Mutations in a nanobody against an ABM domain-containing protein

The target is an ABM domain-containing protein: MTELIVVVATLRPKQGSAEALSALVEQYVPVGQQDEGNLRYALHEAGEGILVMLEQWRDQQALEAHGANPAFTEFSTAAKDLLDGPLEVKVLRPRPLGDTAKGAL

The starting nanobody, numbered sequentially along its chain, is: QVQLQESGGGLVQAGGSLRLSCAASGSVFSLSSNGWYRQAPGKQRELVAVIFGGGTNYADSVKGRFTISRDNAKNTVYLQMDSLRPEDTAVYYCNALSIKGSVELYWGQGTQVTVSS

Here is the predicted structure of the unmutated complex.
């Protein structure tokens, strides 16, 4: 049984850092999408310069490999300089319901 | 202060090629991330090519036709544009994101690329 993993990551910029954070994330995302087992890696805006990543990974091992990728480590280190507080990450297991097209990612 | 200067734009026939350069001047910092963007009249600026952490990627509209590269010894980033189409007409901007120490973002002034049919 495949254990599909969904991730919601929220990035809150320090005052004055929204443009730099946006550029950092914008430039990393296309590279991060190349990680093995990535099924979705989608950037969203939440207002006030807050950015949200909606991610889908084939399994836990794919997510762990992503976290160990040097490109991600470089991104996360640079992001610390621009964030107000920590990178907020929620790792989720889907609970499919009803219509498969609407009830699962 | 780091300044970025694009060059290599101009007028070219469809199917032709251009090579854009983005050279850093002034105080030199290690360039950790570079992007090429373009903005056509009345359109939003879009990222067309990126180097981040040794990886590269491209917008779908240019994949297979454009190649980003970097010569660290010259502090220069290139965009090789082949098989140019009229829809590639835009002002092209480079940027550099220095991610050692404090994170700093630098933009070039832009270079015009015009592709005639």
């Amino acid at each position: 049984m495949t254990e599909l993993i969904v991730v919601v990551a929220t990035l809150r910029p320090k005052q004055g850092s929204a443009e730099a954070l946006s550029a950092l994330v914008e430039q990393y995302v296309p590279v991060g999408q190349q990680d093995e087992g990535n099924l979705r890696y989608a950037l969203h805006e939440a207002g006030e310069g807050i950015l949200v990543m909606l991610e889908q990974w084939r399994d836990q091992q794919a997510l762990e490999a992503h976290g160990a990728n040097p490109a991600f480590t470089e991104f996360s280190t640079a992001a610390k300089d621009l964030l107000d507080g920590p990178l907020e990450v929620k790792v989720l297991r889907p609970r499919p319901l009803g219509d498969t097209a609407k009830g699962a990612l | 202060q780091v300044q970025l200067q694009e060059s290599g734009g101009g007028l070219v026939q469809a199917g032709g090629s251009l090579r854009l350069s983005c050279a850093a001047s002034g105080s030199v910092f290690s360039l950790s991330s570079n992007g090429w963007y373009r903005q056509a009249p009345g359109k939003q600026r879009e990222l067309v090519a990126v180097i981040f952490g040794g990886g590269t990627n491209y917008a779908d509209s240019v994949k297979g036709r454009f190649t980003i590269s970097r010569d660290n010894a010259k502090n220069t980033v290139y965009l090789q544009m082949d098989s140019l189409r009229p829809e590639d007409t835009a002002v092209y901007y480079c940027n550099a994101l220095s991610i050692k120490g404090s994170v700093e973002l630098y933009w070039g002034q832009g270079t015009q690329v015009t592709v005639s049919s």

All structures and binding outcomes described here are computed predictions, and none is a laboratory measurement.

Round 1. The binder mutation I99F replaces a CDR3 isoleucine that rests against E74 and A78 on a target helix. Predicted binding is greatly improved over the starting design, and this variant becomes the current lead. The phenylalanine keeps both contacts and also reaches target L24 on another helix. The larger ring probably covers nonpolar surface between the helices that isoleucine cannot span.

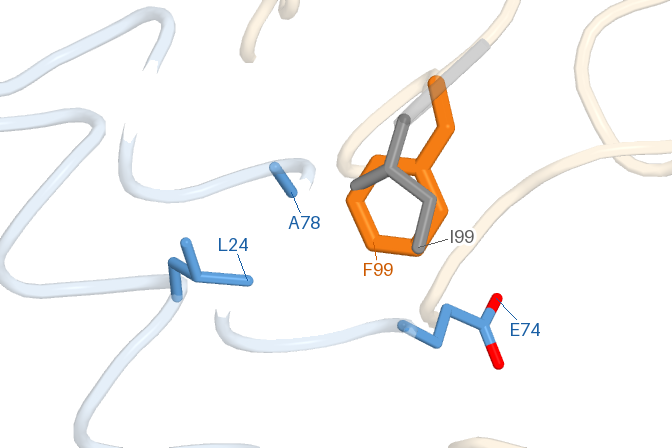
I99F beside target L24, E74 and A78, with the old side chain in gray, the new one in orange and target residues in blue. In every panel, a dashed line is a polar contact in that particular model; the discussion ignores those that don't recur across predictions.

Round 2. T56I alters a CDR2 threonine that has no stable contact with the target in the current lead. The mutation reduces predicted binding and is dropped. The backbone of I56 hydrogen-bonds to target Q34, while binder framework residue L47 loses contact with target Q27. These changes do not clearly explain the result.

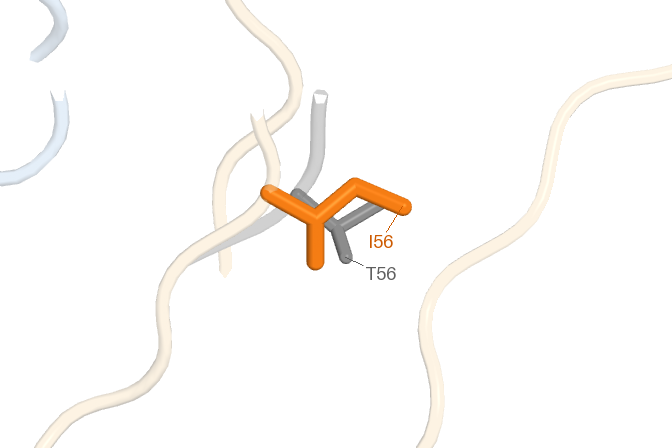
T56I, with no target residue near enough to draw.

Round 3. N57A shortens a CDR2 asparagine that lies against target P30 and hydrogen-bonds to Q34. Predicted binding is improved, and the mutation is carried forward. Alanine touches target P30 and V31, and the backbone of binder T56 now bonds to Q34. Binder L47 and F52 lose their contacts with target Q27 and V31, respectively. A small nonpolar side chain may fit the proline and valine better than an amide does, leaving the neighboring backbone to satisfy Q34.

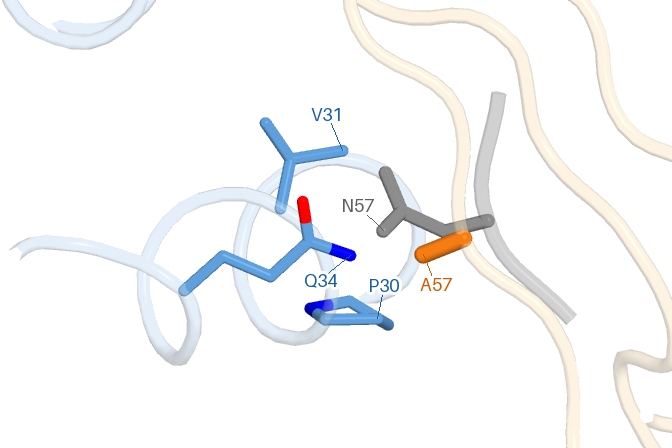
N57A with target P30, V31 and Q34.

Round 4. G55E adds an acidic side chain to CDR2 where glycine only grazes target V31. Predicted binding is essentially unchanged, so the current lead stands. E55 lies against V31, and the backbone of binder G53 gains a hydrogen bond to target E74, but these additions bring no evident net benefit.

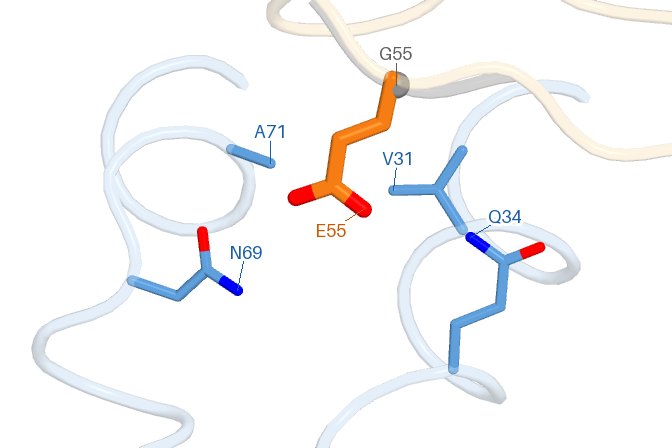
G55E with target V31, Q34, N69 and A71.

Round 5. L31F+S32N+G55R changes two CDR1 residues that lack stable target contacts, along with the glycine that grazes target V31. The combination improves predicted binding, and all three mutations join the current lead. Binder F31 still has no steady partner, N32 hydrogen-bonds to target E74, and R55 lies against target V31 while forming a salt bridge with D35. Either new interaction with an acidic residue could help, but this round cannot assign the gain to one mutation.

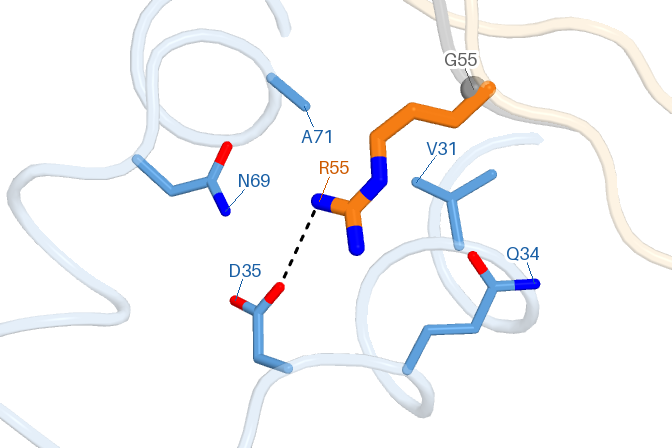
G55R with target V31, Q34, D35, N69 and A71.

Round 6. T56I is now made in a lead where the threonine backbone hydrogen-bonds to target Q34. Predicted binding stays about level, and threonine is retained. Isoleucine preserves the bond, while binder R55 adds hydrogen bonds to target N69 and the backbone of V31. A contact made through the backbone plausibly depends little on the side chain, although the contrast with round 2 suggests that this tolerance depends on the surrounding binder residues.

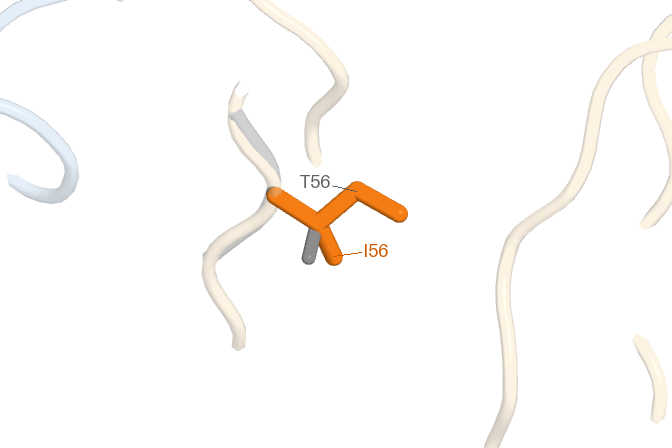
T56I, with no target residue within drawing range.

Round 7. L97P places proline in CDR3, where leucine touches target L24. Predicted binding is reduced, and leucine stays. Proline contacts target A23 and L24, but the interface rearranges elsewhere. Binder N32, S33 and Y37 lose their hydrogen bonds to target E74, Q27 and E26, respectively. Binder N34 and the G53 backbone bond to E74 instead, and binder F52 meets target A71. Proline's constrained backbone may shift how the binder sits, at a cost that the new contacts do not repay.

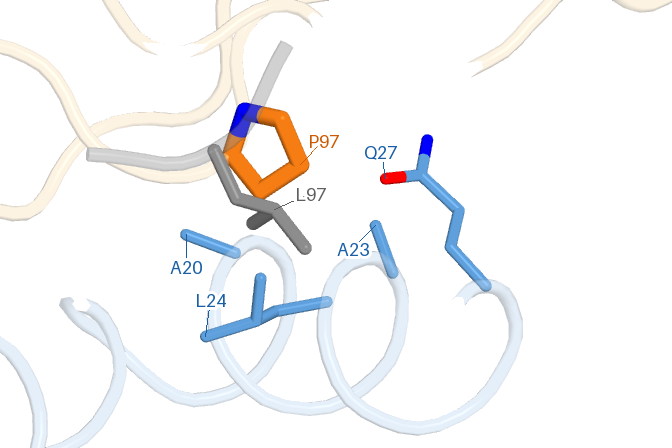
L97P with target A20, A23, L24 and Q27, the old binder superimposed on the new pose.

Round 8. T56I+S102G+V103T spans CDR2 and CDR3. T56 bonds to target Q34 through its backbone, S102 brushes target D81, and V103 sits against target A78, D81 and L82 with a backbone hydrogen bond to D81. There is no appreciable change in predicted binding, and the set is not kept. Both backbone bonds persist, G102 remains marginal, and binder R55 gains a hydrogen bond to target N69. T103 touches L82 and hydrogen-bonds to the A78 backbone, which may offset the packing it gives up.

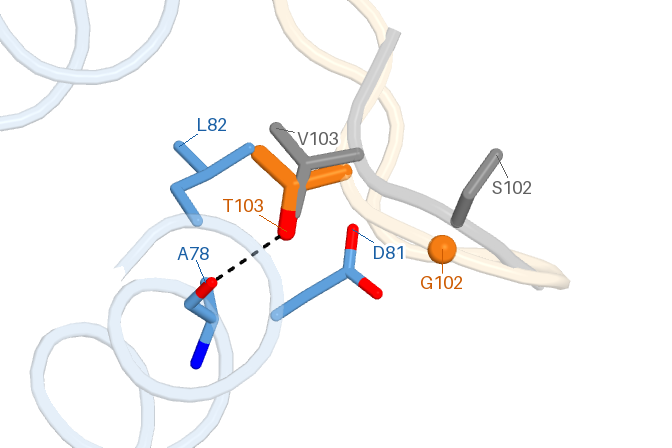
V103T and S102G with target A78, D81 and L82.

Round 9. L105H replaces a CDR3 leucine that lies along target E19 and A23. With predicted binding about the same, the current lead is retained. Histidine contacts target E19 and A20, and binder L97 picks up target Q27. One patch of the helix appears to be exchanged for another of similar value.

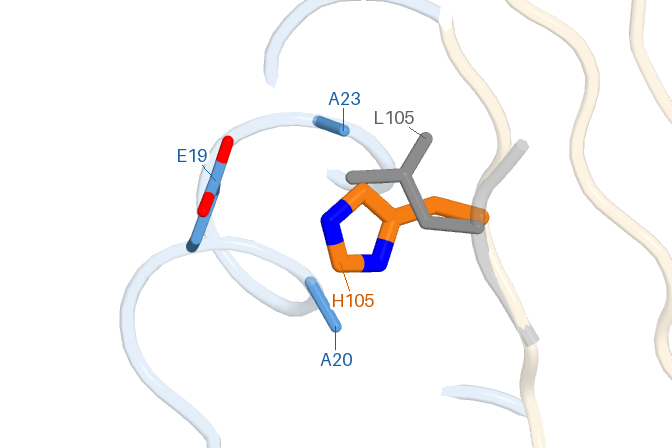
L105H with target E19, A20 and A23.

Round 10. R55D reverses the charge of the CDR2 residue that touches target V31 and pairs with D35. Predicted binding is effectively unchanged, and arginine remains. Aspartate keeps the V31 contact but loses the salt bridge, which therefore seems to contribute little, perhaps because water competes for both charges. Together with round 4, this points toward the CDR1 mutations as the source of the gain in round 5, though neither is tested alone.

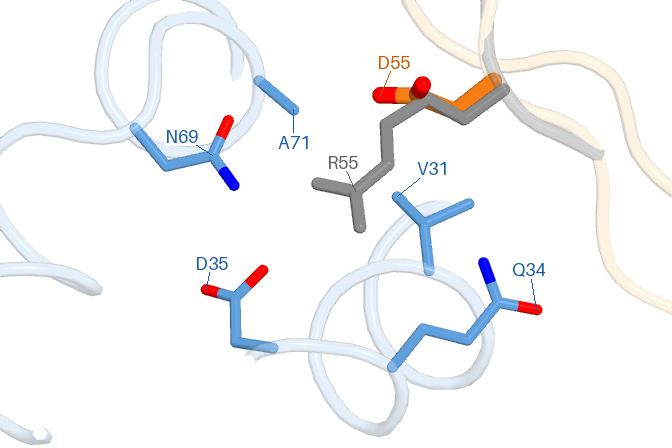
R55D with target V31, Q34, D35, N69 and A71.

Round 11. F52Y adds a hydroxyl to the CDR2 ring that nestles against target L24, Y28 and F75. The mutation leaves predicted binding much as it was and is not adopted. Tyrosine contacts target Y28, V31, A71 and F75 and hydrogen-bonds to the backbones of A71 and F75, but no longer touches L24. The new bonds may only compensate for taking the hydroxyl out of water.

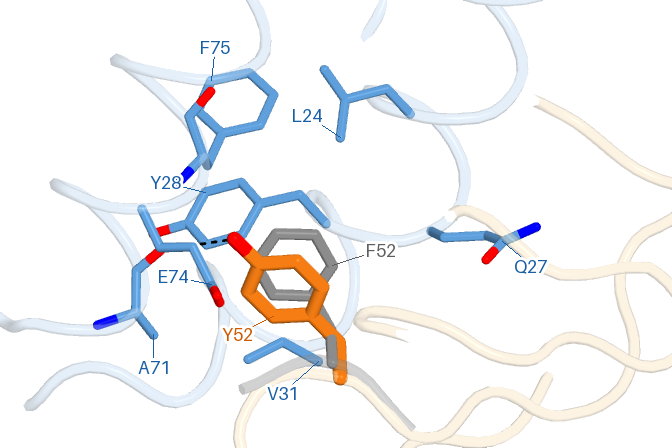
F52Y with target L24, Q27, Y28, V31, A71, E74 and F75.

Round 12. F52N puts a small amide in place of the same ring, which contacts target L24, Y28 and F75. Predicted binding again holds roughly steady, and phenylalanine is kept. Asparagine gives up those contacts and hydrogen-bonds to the backbone of target Q27, while binder Y37 and R55 gain packing against target Q27 and A71, respectively. These gains may balance the loss, so the ring appears less essential than its nonpolar surroundings suggest.

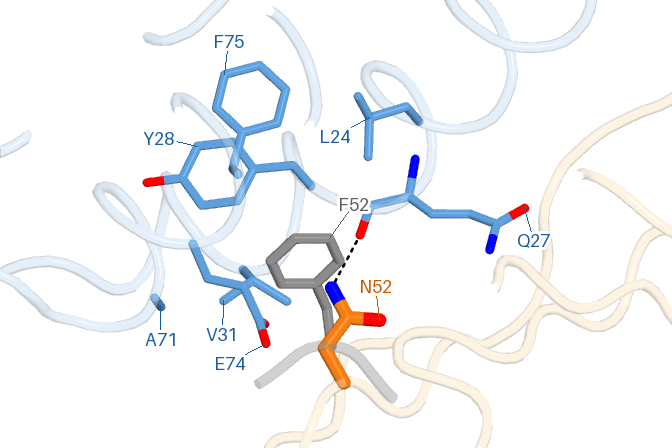
F52N with target L24, Q27, Y28, V31, A71, E74 and F75.

Round 13. R55G+F99I+V103T restores two starting residues and adds a threonine. In the current lead, R55 engages target V31 and D35, F99 covers target L24, E74 and A78, and V103 meets target A78, D81 and L82. Predicted binding is reduced, and the set is discarded. G55 only skims V31, I99 touches A78 alone, and binder N32 loses its bond to E74. T103 keeps valine's contacts and adds a bond to the A78 backbone, and binder F52 gains V31. Given round 1, loss of the F99 ring is the likeliest cause, although the other mutations may contribute.

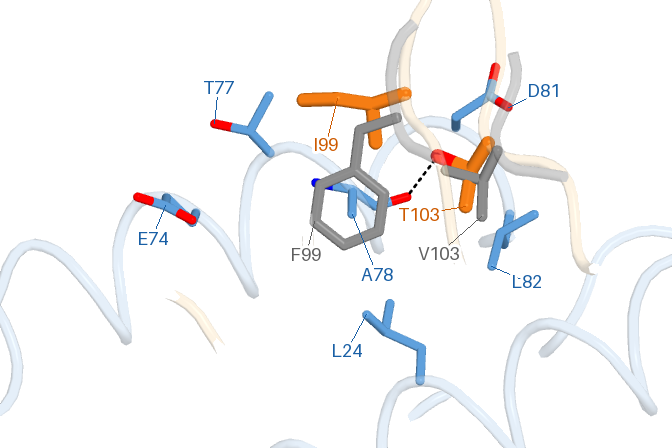
V103T and F99I with target L24, E74, T77, A78, D81 and L82.

Round 14. L97I moves the branch point of the CDR3 side chain that touches target L24. Predicted binding is comparable to that of the current lead, which stays. Isoleucine reaches target A23, L24 and Q27, while binder V103 loses both its packing and its backbone bond with target D81. The gains and losses may cancel. Tolerance of this isomer supports the idea that round 7 reflects proline's particular geometry.

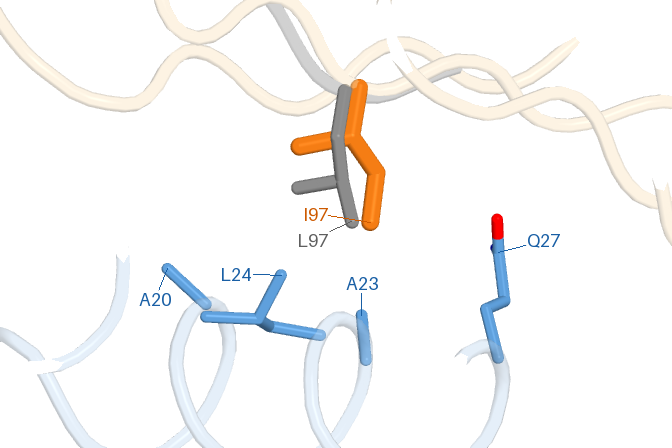
L97I with target A20, A23, L24 and Q27.

Round 15. S102E introduces a negative charge at a CDR3 serine in glancing contact with target D81. No real shift in predicted binding follows, and serine is retained. Glutamate also makes only slight contact with D81, so it can probably stay in solvent and avoid much repulsion between the two acids.

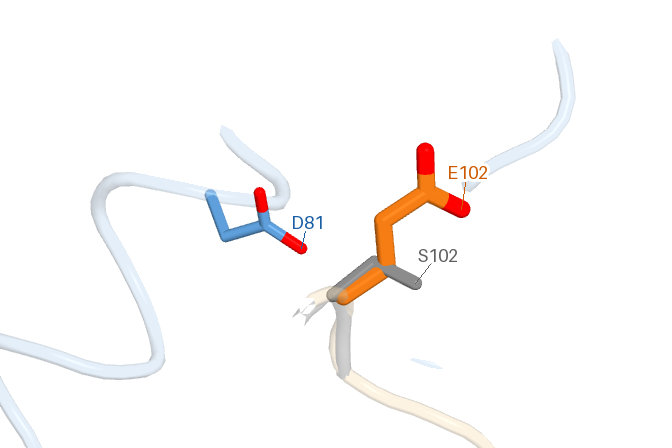
S102E with target D81.

Round 16. T56V swaps a hydroxyl for a methyl group on the CDR2 residue whose backbone bonds to target Q34. Predicted binding is practically unchanged, and the mutation is set aside. Valine makes the same backbone bond, which suggests, as in round 6, that the hydroxyl is dispensable in the current lead.

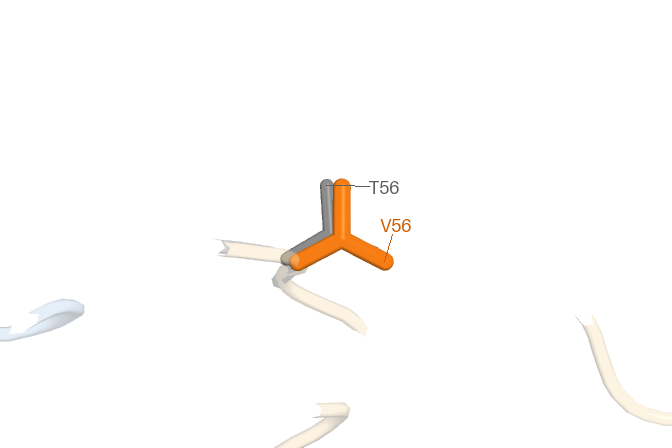
T56V, with no target residue close enough to show.

Round 17. A57V+S102T+L105R alters the alanine against target P30 and V31, the serine near target D81, and the leucine along target E19 and A23. Together the mutations reduce predicted binding, and none is carried forward. V57 adds contact with target Q34, T102 grazes target L82, and R105 keeps A23 but trades E19 for a salt bridge with target E26. Binder L97 moves from target L24 to Q27, and binder F52 gains V31. Binder V103 gains L24 but loses target A78 and its backbone bond to D81. The larger side chains may displace CDR3, but no single mutation can be blamed.

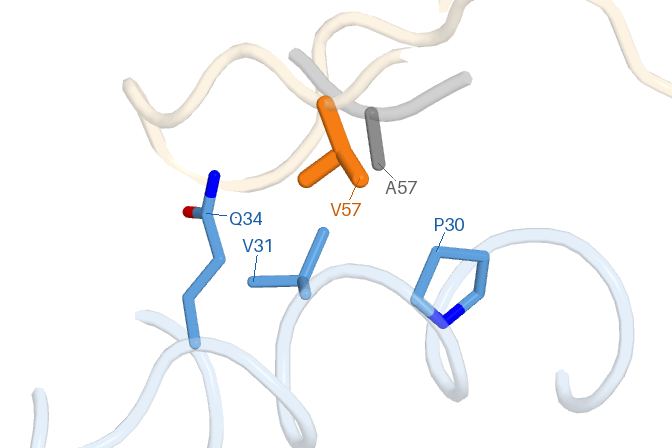
A57V with target P30, V31 and Q34.

Round 18. F99V substitutes valine for the CDR3 ring that spans target L24, E74 and A78. Predicted binding is reduced, so phenylalanine stays. Valine makes only a faint contact with A78, and binder V103 loses its backbone bond to target D81. In agreement with rounds 1 and 13, a smaller branched side chain seems unable to bridge the two helices.

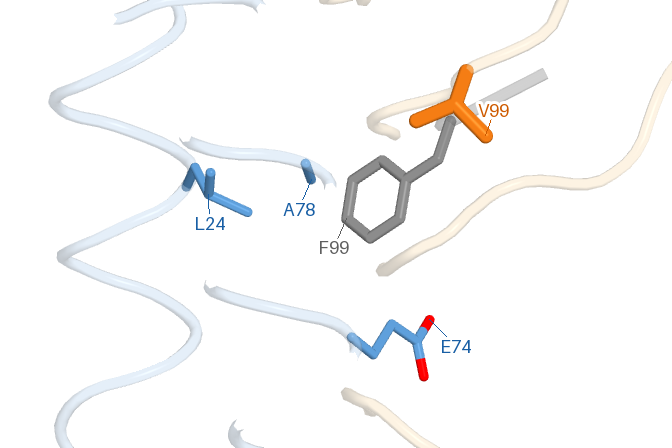
F99V with target L24, E74 and A78.

Round 19. V103T, on its own, changes the CDR3 valine that rests on target A78, D81 and L82 and bonds to D81 through its backbone. Predicted binding remains about the same, and valine is kept. Threonine retains L82 and the D81 bond, and exchanges the other packing for a hydrogen bond to the A78 backbone. Its similar shape probably allows an even trade.

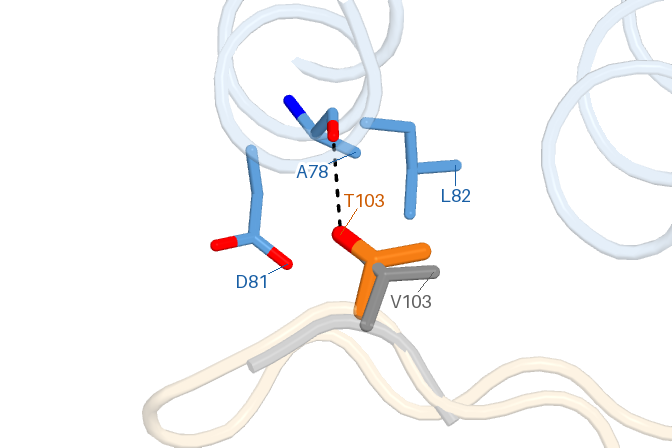
V103T with target A78, D81 and L82.

The best design is the lead from round 5, L31F+S32N+G55R+N57A+I99F. Its interface is modelled with confidence, and its predicted binding is greatly improved over the start. Its sequence is: QVQLQESGGGLVQAGGSLRLSCAASGSVFSFNSNGWYRQAPGKQRELVAVIFGGRTAYADSVKGRFTISRDNAKNTVYLQMDSLRPEDTAVYYCNALSFKGSVELYWGQGTQVTVSS

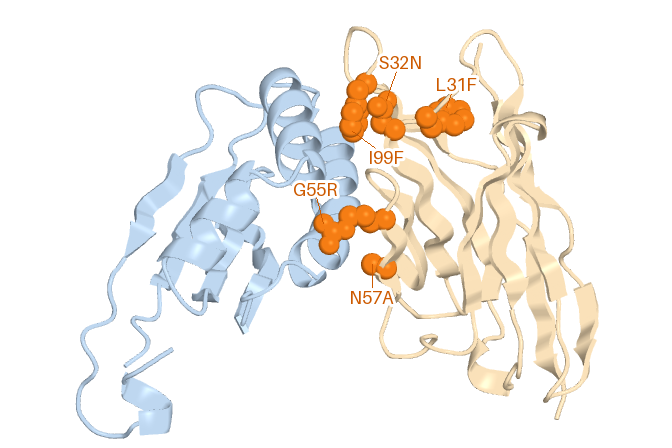
The final complex, with the target in pale blue, the binder in pale orange and side chains that differ from the start as orange spheres.

Against this target, the predictions most clearly favor a large aromatic side chain at binder position 99, where phenylalanine spans target L24, E74 and A78. They also favor a small nonpolar residue at 57, where alanine fits against target P30 and V31. Asparagine at 32, bonding to target E74, may help, although its effect is not isolated. Around these positions, binder S33, Y37 and N95 hydrogen-bond to target Q27, binder V50 rests against it, and binder Y37 and W107 bond to target E26 and E19, respectively. The importance of those five binder residues is untested.

Other binder positions are more permissive in the models. Position 97 accepts leucine or isoleucine, 103 valine or threonine, 105 leucine or histidine, and 52 an aromatic ring or asparagine. Position 55 takes either charge, 102 tolerates an acid, and 56 contacts the target through its backbone and accepts valine or isoleucine in the final design. The predictions disfavor smaller aliphatic residues at 99, proline at 97, and the combination A57V+S102T+L105R. An added hydrogen bond or salt bridge is not in itself a reliable sign of improved predicted binding.